Interviewer: The target is a DUF5318 domain-containing protein: MDYRLLREATLAGVRAGRIPRSDACDAHPELLRAARSYSEKTAEPCPLCGEGLLALVRYVFGPRLPPSGRCVATTGDWERIRRRKGDFTCYVVEVCPDCSWNHLRSRFGVAGCG

The starting minibinder is: SAFLRILREELERKRRWIQRLLADGVEAVTDLLEMKLAFTVAAKLRANGVPVPEEDEDDEGVRVLLRLRRQIAEFVEEVAAEQ

Computed backbone of the complex, before any changes:
Amino acid sequence: MDYRLLREATLAGVRAGRIPRSDACDAHPELLRAARSYSEKTAEPCPLCGEGLLALVRYVFGPRLPPSGRCVATTGDWERIRRRKGDFTCYVVEVCPDCSWNHLRSRFGVAGCG
Amino acid sequence: SAFLRILREELERKRRWIQRLLADGVEAVTDLLEMKLAFTVAAKLRANGVPVPEEDEDDEGVRVLLRLRRQIAEFVEEVAAEQ
């Protein structure tokens, strides 16, 4: 799945005034906290505001995890996921901590070993 | 149910956004909406007194997530069919 086309369409819509900025810059407060404290930092400027640097936040969903998922950042976090039974899904989300821009970068399966 | 009512309200708020982005495919839009709405729905369920535990030994979180994805996909397909 190519989320880059969707990302560029969203950016074009906001820049043209067809999509309210508040619809694109709608990162939930929990996502913003994760972006600040529990993320992979990048050198990529935010595509909307140009001020902040994008952070990559990883959330895992699956059995015995809350419906809002579990933030994973460290090898230990991943080991805890892999020890669980079942199939998990990881979302990699780019987040601007300055303007709350957020978008999906990738989505992939993670099999636990139990 | 509170879950369905909350999710439907959030999806209706995003209807115009969905309409503008459907050219990029139903599946991609569904994946993006799942990412965006999971936090919002969980937070609103808690605010309405519905239990949303941090650790779910009985897989309640999985059931909520599966319902979320199914409802989002159905809504996106409905919007696509109207175009």

Designer: All structures and outcomes here are a model's predictions, plausible but not measured.

Interviewer: What does Leu65Arg do in the binder's fourth helix?

Designer: The mutant ranks far higher than the start and becomes the reference. Leucine touches only target Phe61. Arginine keeps that contact, reaches target Pro67 and Tyr91, and hydrogen-bonds to the Pro67 backbone. Its long stem and polar tip probably suit this mix of rings and exposed backbone.

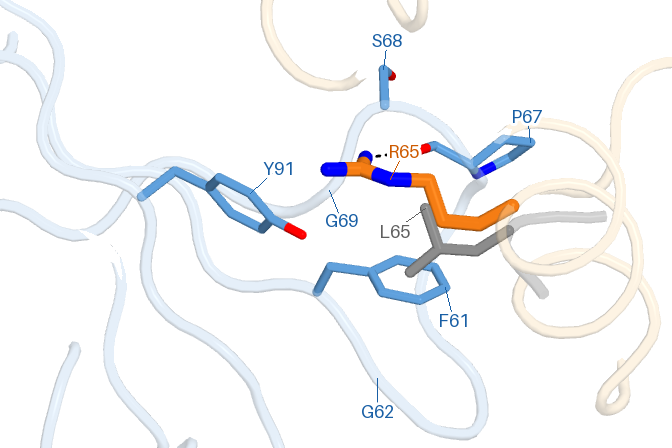
Leu65Arg near target Phe61, Pro67 and Tyr91, with the old side chain gray, the new one orange and target residues blue. In every panel, a dashed line is a polar contact in that particular model; the text counts only contacts that most of the models share.

Interviewer: And Trp17Met, in the first helix?

Designer: It ranks higher, so the reference now carries both edits. Tryptophan rests against target Ile19, while methionine also reaches target Asp23 and Ala24. Binder Lys14 gains a salt bridge to that aspartate, suggesting that the slimmer, flexible side chain lets the helix settle better.

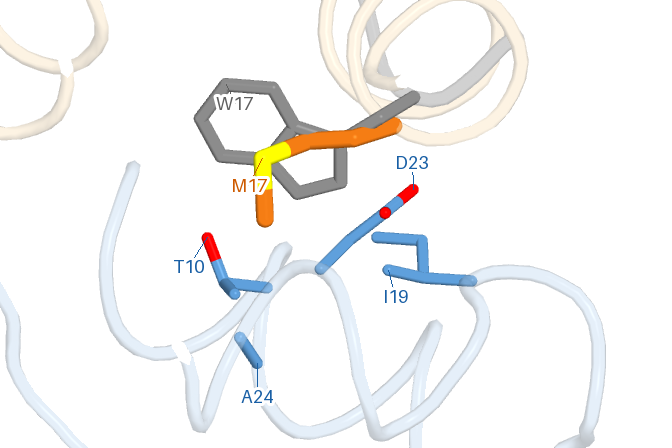
Trp17Met beside target Ile19, Asp23 and Ala24.

Interviewer: What about Asp31Leu+Asp58Glu+Val62Met?

Designer: That mutant ranks far lower, and no reliable binding arrangement emerges. In the reference, the binder's second-helix Asp31 hydrogen-bonds to target Tyr3 and pairs with target Arg107, neither of which leucine can do. Binder Val62 meets target Phe61, Gly62 and Pro63, while loop residue Asp58 hardly reaches the target. Losing Asp31 is a plausible cause, but the edits aren't separated.

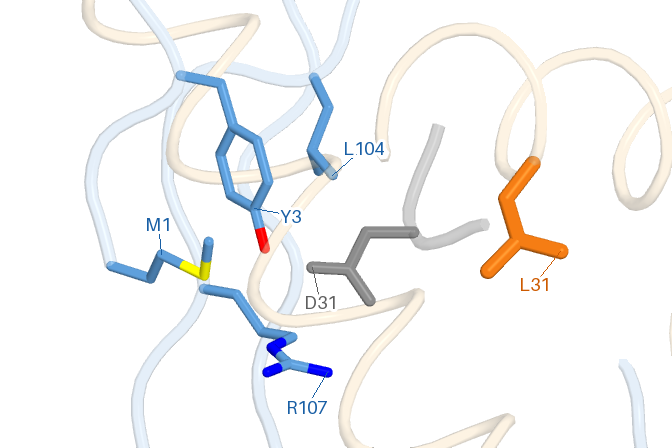
Asp31Leu overlaid on the reference pose, near target Tyr3 and Arg107.

Interviewer: How does Lys14Arg fare in the first helix?

Designer: It ranks about level, and lysine stays. Lysine forms salt bridges with target Asp23 and Asp26 and a hydrogen bond to the Asp23 backbone. Arginine keeps only the Asp26 bridge, so a positive charge near this acidic patch may be enough.

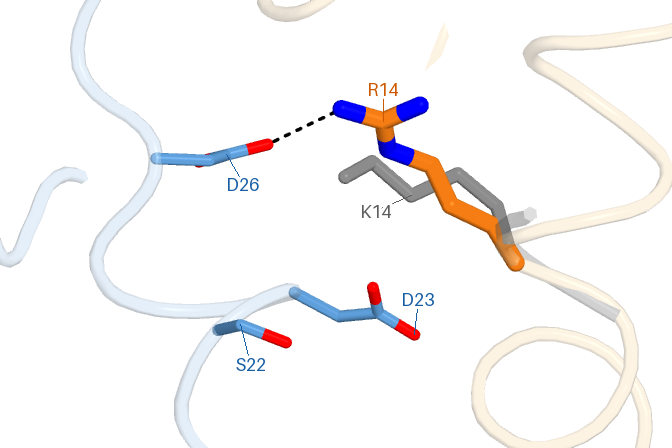
Lys14Arg with target Ser22, Asp23 and Asp26.

Interviewer: Further along that helix, Asp24Tyr?

Designer: The ranking hardly moves. Aspartate touches target Leu6, and tyrosine also covers target Leu5 and Ala9. The broader hydrophobic contact brings no clear benefit, and the edit isn't kept.

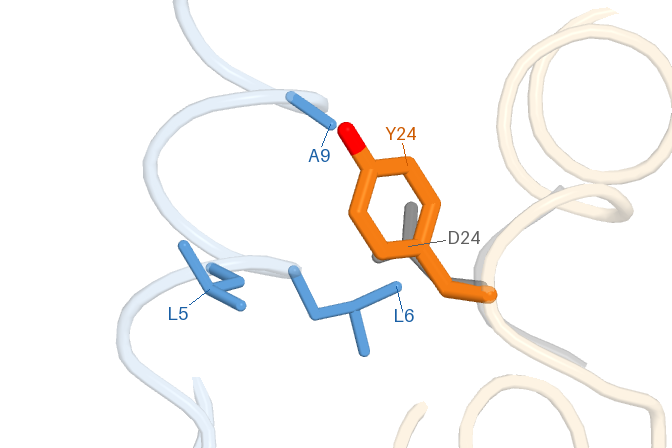
Asp24Tyr beside target Leu5, Leu6 and Ala9.

Interviewer: What happens with Leu32Phe, in the second helix?

Designer: It roughly ties with the reference, which stands. Both side chains lie against target Leu6 and His103, so the site seems to accept a ring without rewarding it.

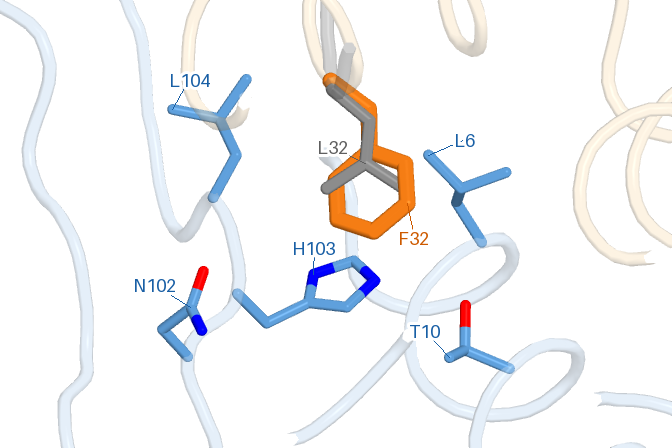
Leu32Phe near target Leu6, His103 and Leu104.

Interviewer: And Lys14Ser?

Designer: This one ranks lower and is dropped. Serine makes no lasting contact, giving up the salt bridges to target Asp23 and Asp26, and binder Met17 and Lys36 lose contacts too. Since arginine is tolerated, the position probably needs reach and positive charge.

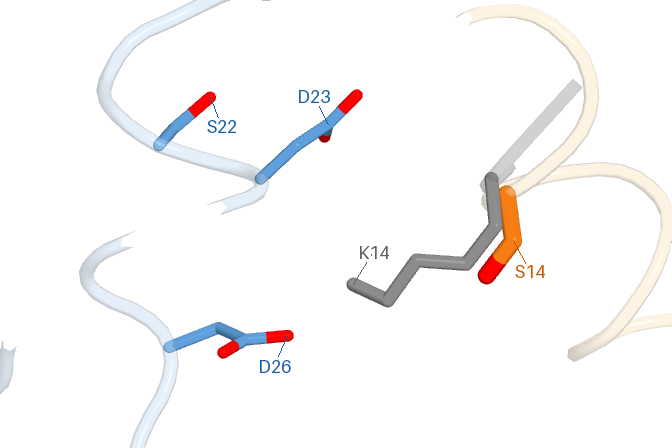
Lys14Ser with target Ser22, Asp23 and Asp26.

Interviewer: What does Arg16Leu do in the first helix?

Designer: It leaves the ranking much as it was and isn't adopted. Leucine keeps arginine's contact with target Pro20 but loses its hydrogen bond to the target's Gly17 backbone, which appears dispensable.

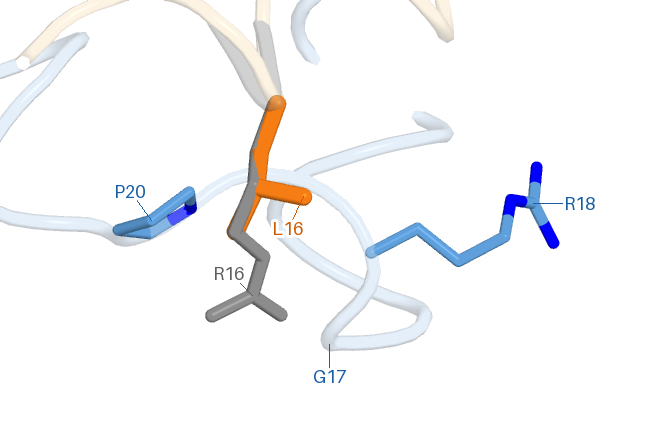
Arg16Leu beside target Gly17, Arg18 and Pro20.

Interviewer: How about Lys36Tyr, in the second helix?

Designer: The mutant ranks far lower and cannot be placed on the target with confidence. Lysine forms a salt bridge with target Asp26 and hydrogen-bonds to the target's Ala24 backbone and to both the backbone and side chain of Asn102. A bulky, neutral ring probably cannot serve all those partners as a small charged tip does. Lysine stays.

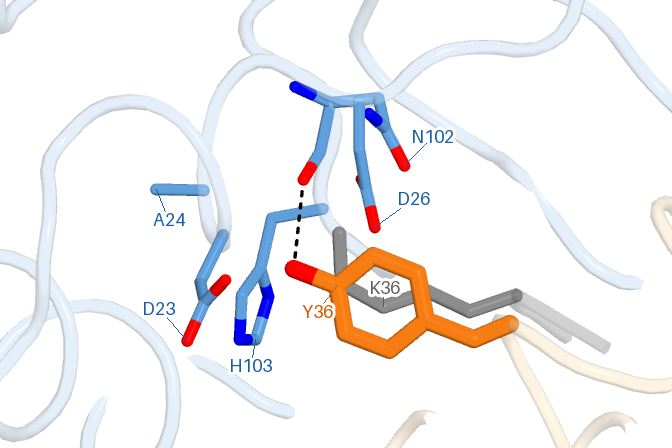
Lys36Tyr among target Ala24, Asp26 and Asn102.

Interviewer: Back in the first helix, Arg13Tyr?

Designer: There is no real change in rank, so the reference holds. Either side chain only grazes target Asp23, leaving little to gain or lose.

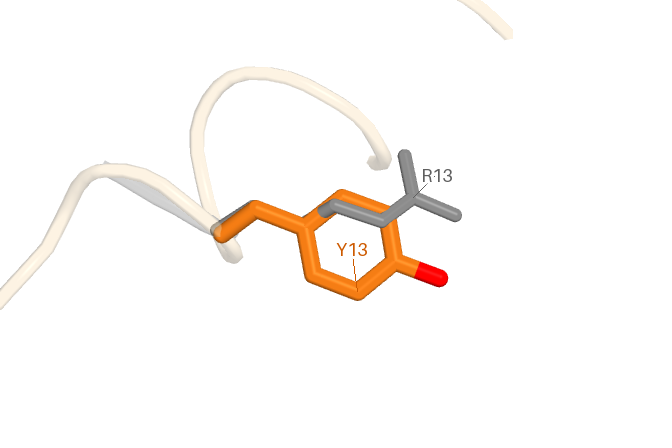
Arg13Tyr, with no target residue near enough to draw.

Interviewer: What comes of Arg20Pro+Leu32Tyr+Ala43Ser, across the first three helices?

Designer: Together they rank about even, and none is kept. Proline retains contact with target Ile19 and removes a positive charge beside target Arg18, though it tends to strain helices. Tyrosine meets target Leu6 and His103 as leucine does. Serine hydrogen-bonds to target His28, which alanine only brushes. Gains and costs may cancel.

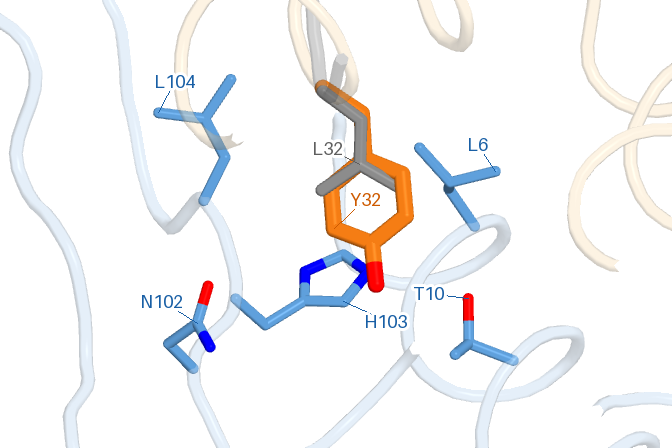
Leu32Tyr near target Leu6, His103 and Leu104.

Interviewer: And Arg20Ala+Glu34Phe+Arg65Glu?

Designer: This mutant ranks alongside the reference without replacing it. Alanine removes the like charge near target Arg18. In the second helix, phenylalanine trades a hydrogen bond with target Tyr91 for contact with target Phe61. The new glutamate still lies against target Phe61 and Pro67 but loses the backbone hydrogen bond. Either the other edits compensate, or arginine isn't the only long polar side chain that suits this spot.

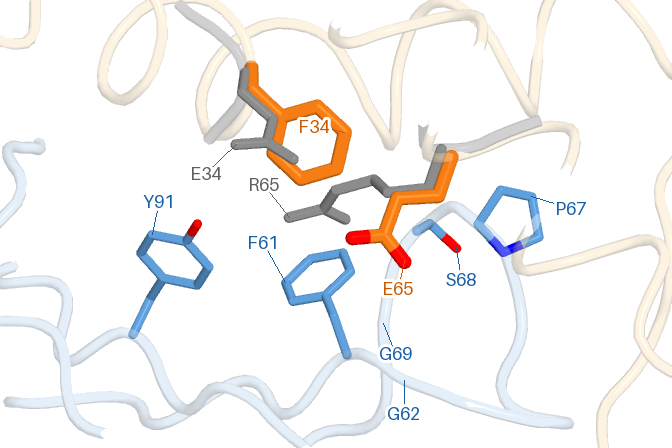
Arg65Glu+Glu34Phe around target Phe61, Pro67 and Tyr91.

Interviewer: Where does Thr40Gln+Gly61Trp+Arg65Met land?

Designer: It ranks lower and is set aside. In the third helix, glutamine adds a hydrogen bond to the target's Asp26 backbone. In the fourth, tryptophan covers the target loop from Arg64 to Pro67, which glycine only skims. Methionine keeps contact with target Phe61 and Pro67 but loses arginine's hydrogen bond. A nonpolar residue there, as at the start, could be the cost, but so could tryptophan's bulk.

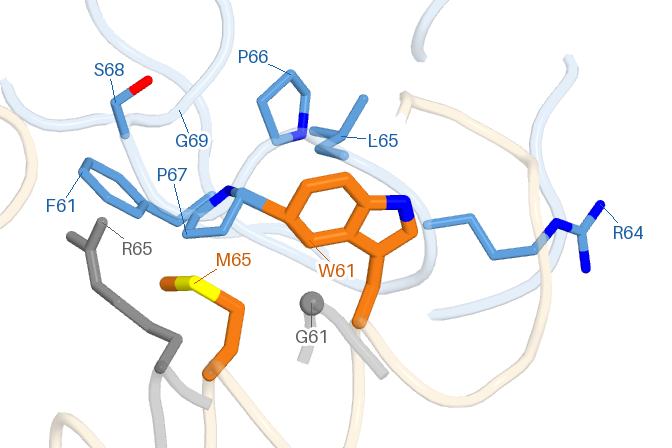
Gly61Trp+Arg65Met beside target Phe61, Arg64, Leu65, Pro66 and Pro67.

Interviewer: What about Arg16Tyr?

Designer: Its rank is essentially unchanged, and arginine remains. Tyrosine loses the bond to target Gly17 and only brushes target Arg18 and Pro20. As with leucine, this suggests the position contributes little.

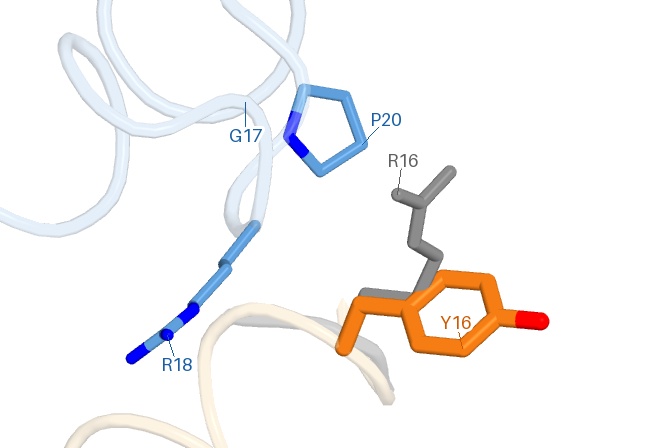
Arg16Tyr with target Gly17, Arg18 and Pro20.

Interviewer: How does Arg20Ala+Ala42Tyr+Val62Glu compare?

Designer: It ranks higher, and all three edits join the reference. Binder Ala20 keeps contact with target Ile19 without repelling target Arg18. In the third helix, tyrosine reaches target Pro67 and Ser68, where alanine has no stable contact. Glutamate retains valine's contact with target Pro63 but loses target Phe61 and Gly62. Binder Arg65 also switches its hydrogen bond from target Pro67 to Tyr91. The added ring is an appealing explanation, but no mutant isolates it.

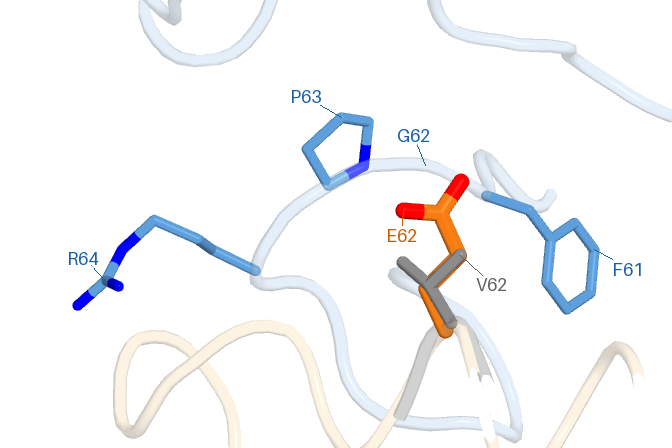
Val62Glu near target Phe61, Gly62, Pro63 and Arg64.

Interviewer: And Met35Ile, in the second helix?

Designer: The two rank about equally, so methionine stays. Both touch target Val93 and Leu104, while isoleucine exchanges target Asn102 and His103 for Phe61 and Tyr91. These target strands seem to accept either hydrophobic shape.

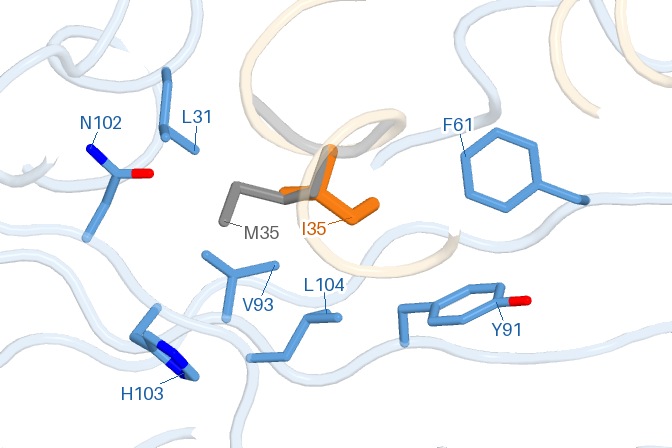
Met35Ile among target Phe61, Tyr91, Val93 and Leu104.

Interviewer: What does Thr40Ser do?

Designer: It makes no appreciable difference to the ranking and isn't kept. Both small side chains sit at the fringe of the interface, scarcely reaching target His28.

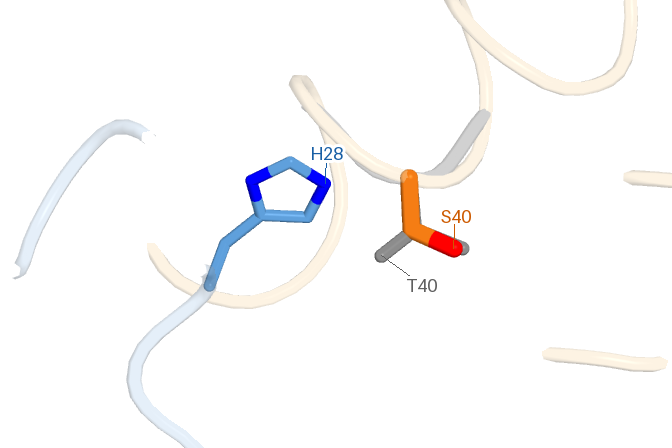
Thr40Ser beside target His28.

Interviewer: Which design ranks highest overall?

Designer: The one carrying Trp17Met+Arg20Ala+Ala42Tyr+Val62Glu+Leu65Arg, which ranks far higher than the start and has a confidently predicted interface: SAFLRILREELERKRRMIQALLADGVEAVTDLLEMKLAFTVYAKLRANGVPVPEEDEDDEGERVRLRLRRQIAEFVEEVAAEQ

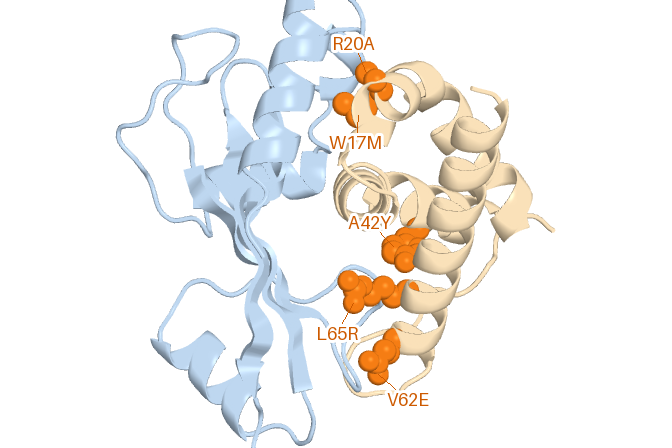
The whole final complex, with the target pale blue, the binder pale orange and side chains that differ from the start as orange spheres.

Interviewer: So what does this target want from a binder?

Designer: The predictions favor long, positive side chains facing target Asp23 and Asp26: lysine or arginine at binder position 14, and lysine at 36. They prefer methionine to tryptophan at binder position 17. At 65 they strongly prefer arginine to leucine, apparently for combining ring contacts with a polar tip, although glutamate is tolerated alongside other edits.

Binder positions 32 and 35 supply hydrophobic contact around target Leu6, Val93 and Leu104, with some freedom of shape. Binder Ala20, Tyr42 and Glu62 are favored as a set. Binder Asp31, facing target Tyr3 and Arg107, looks worth keeping, though that evidence also comes from combined edits.

The predictions argue against serine at binder position 14, tyrosine at 36, and the combination of Gln40, Trp61 and Met65. They also give little reason to add rings just to cover more surface, since aromatics at binder positions 13, 16, 24 and 32 leave the ranking about where it is.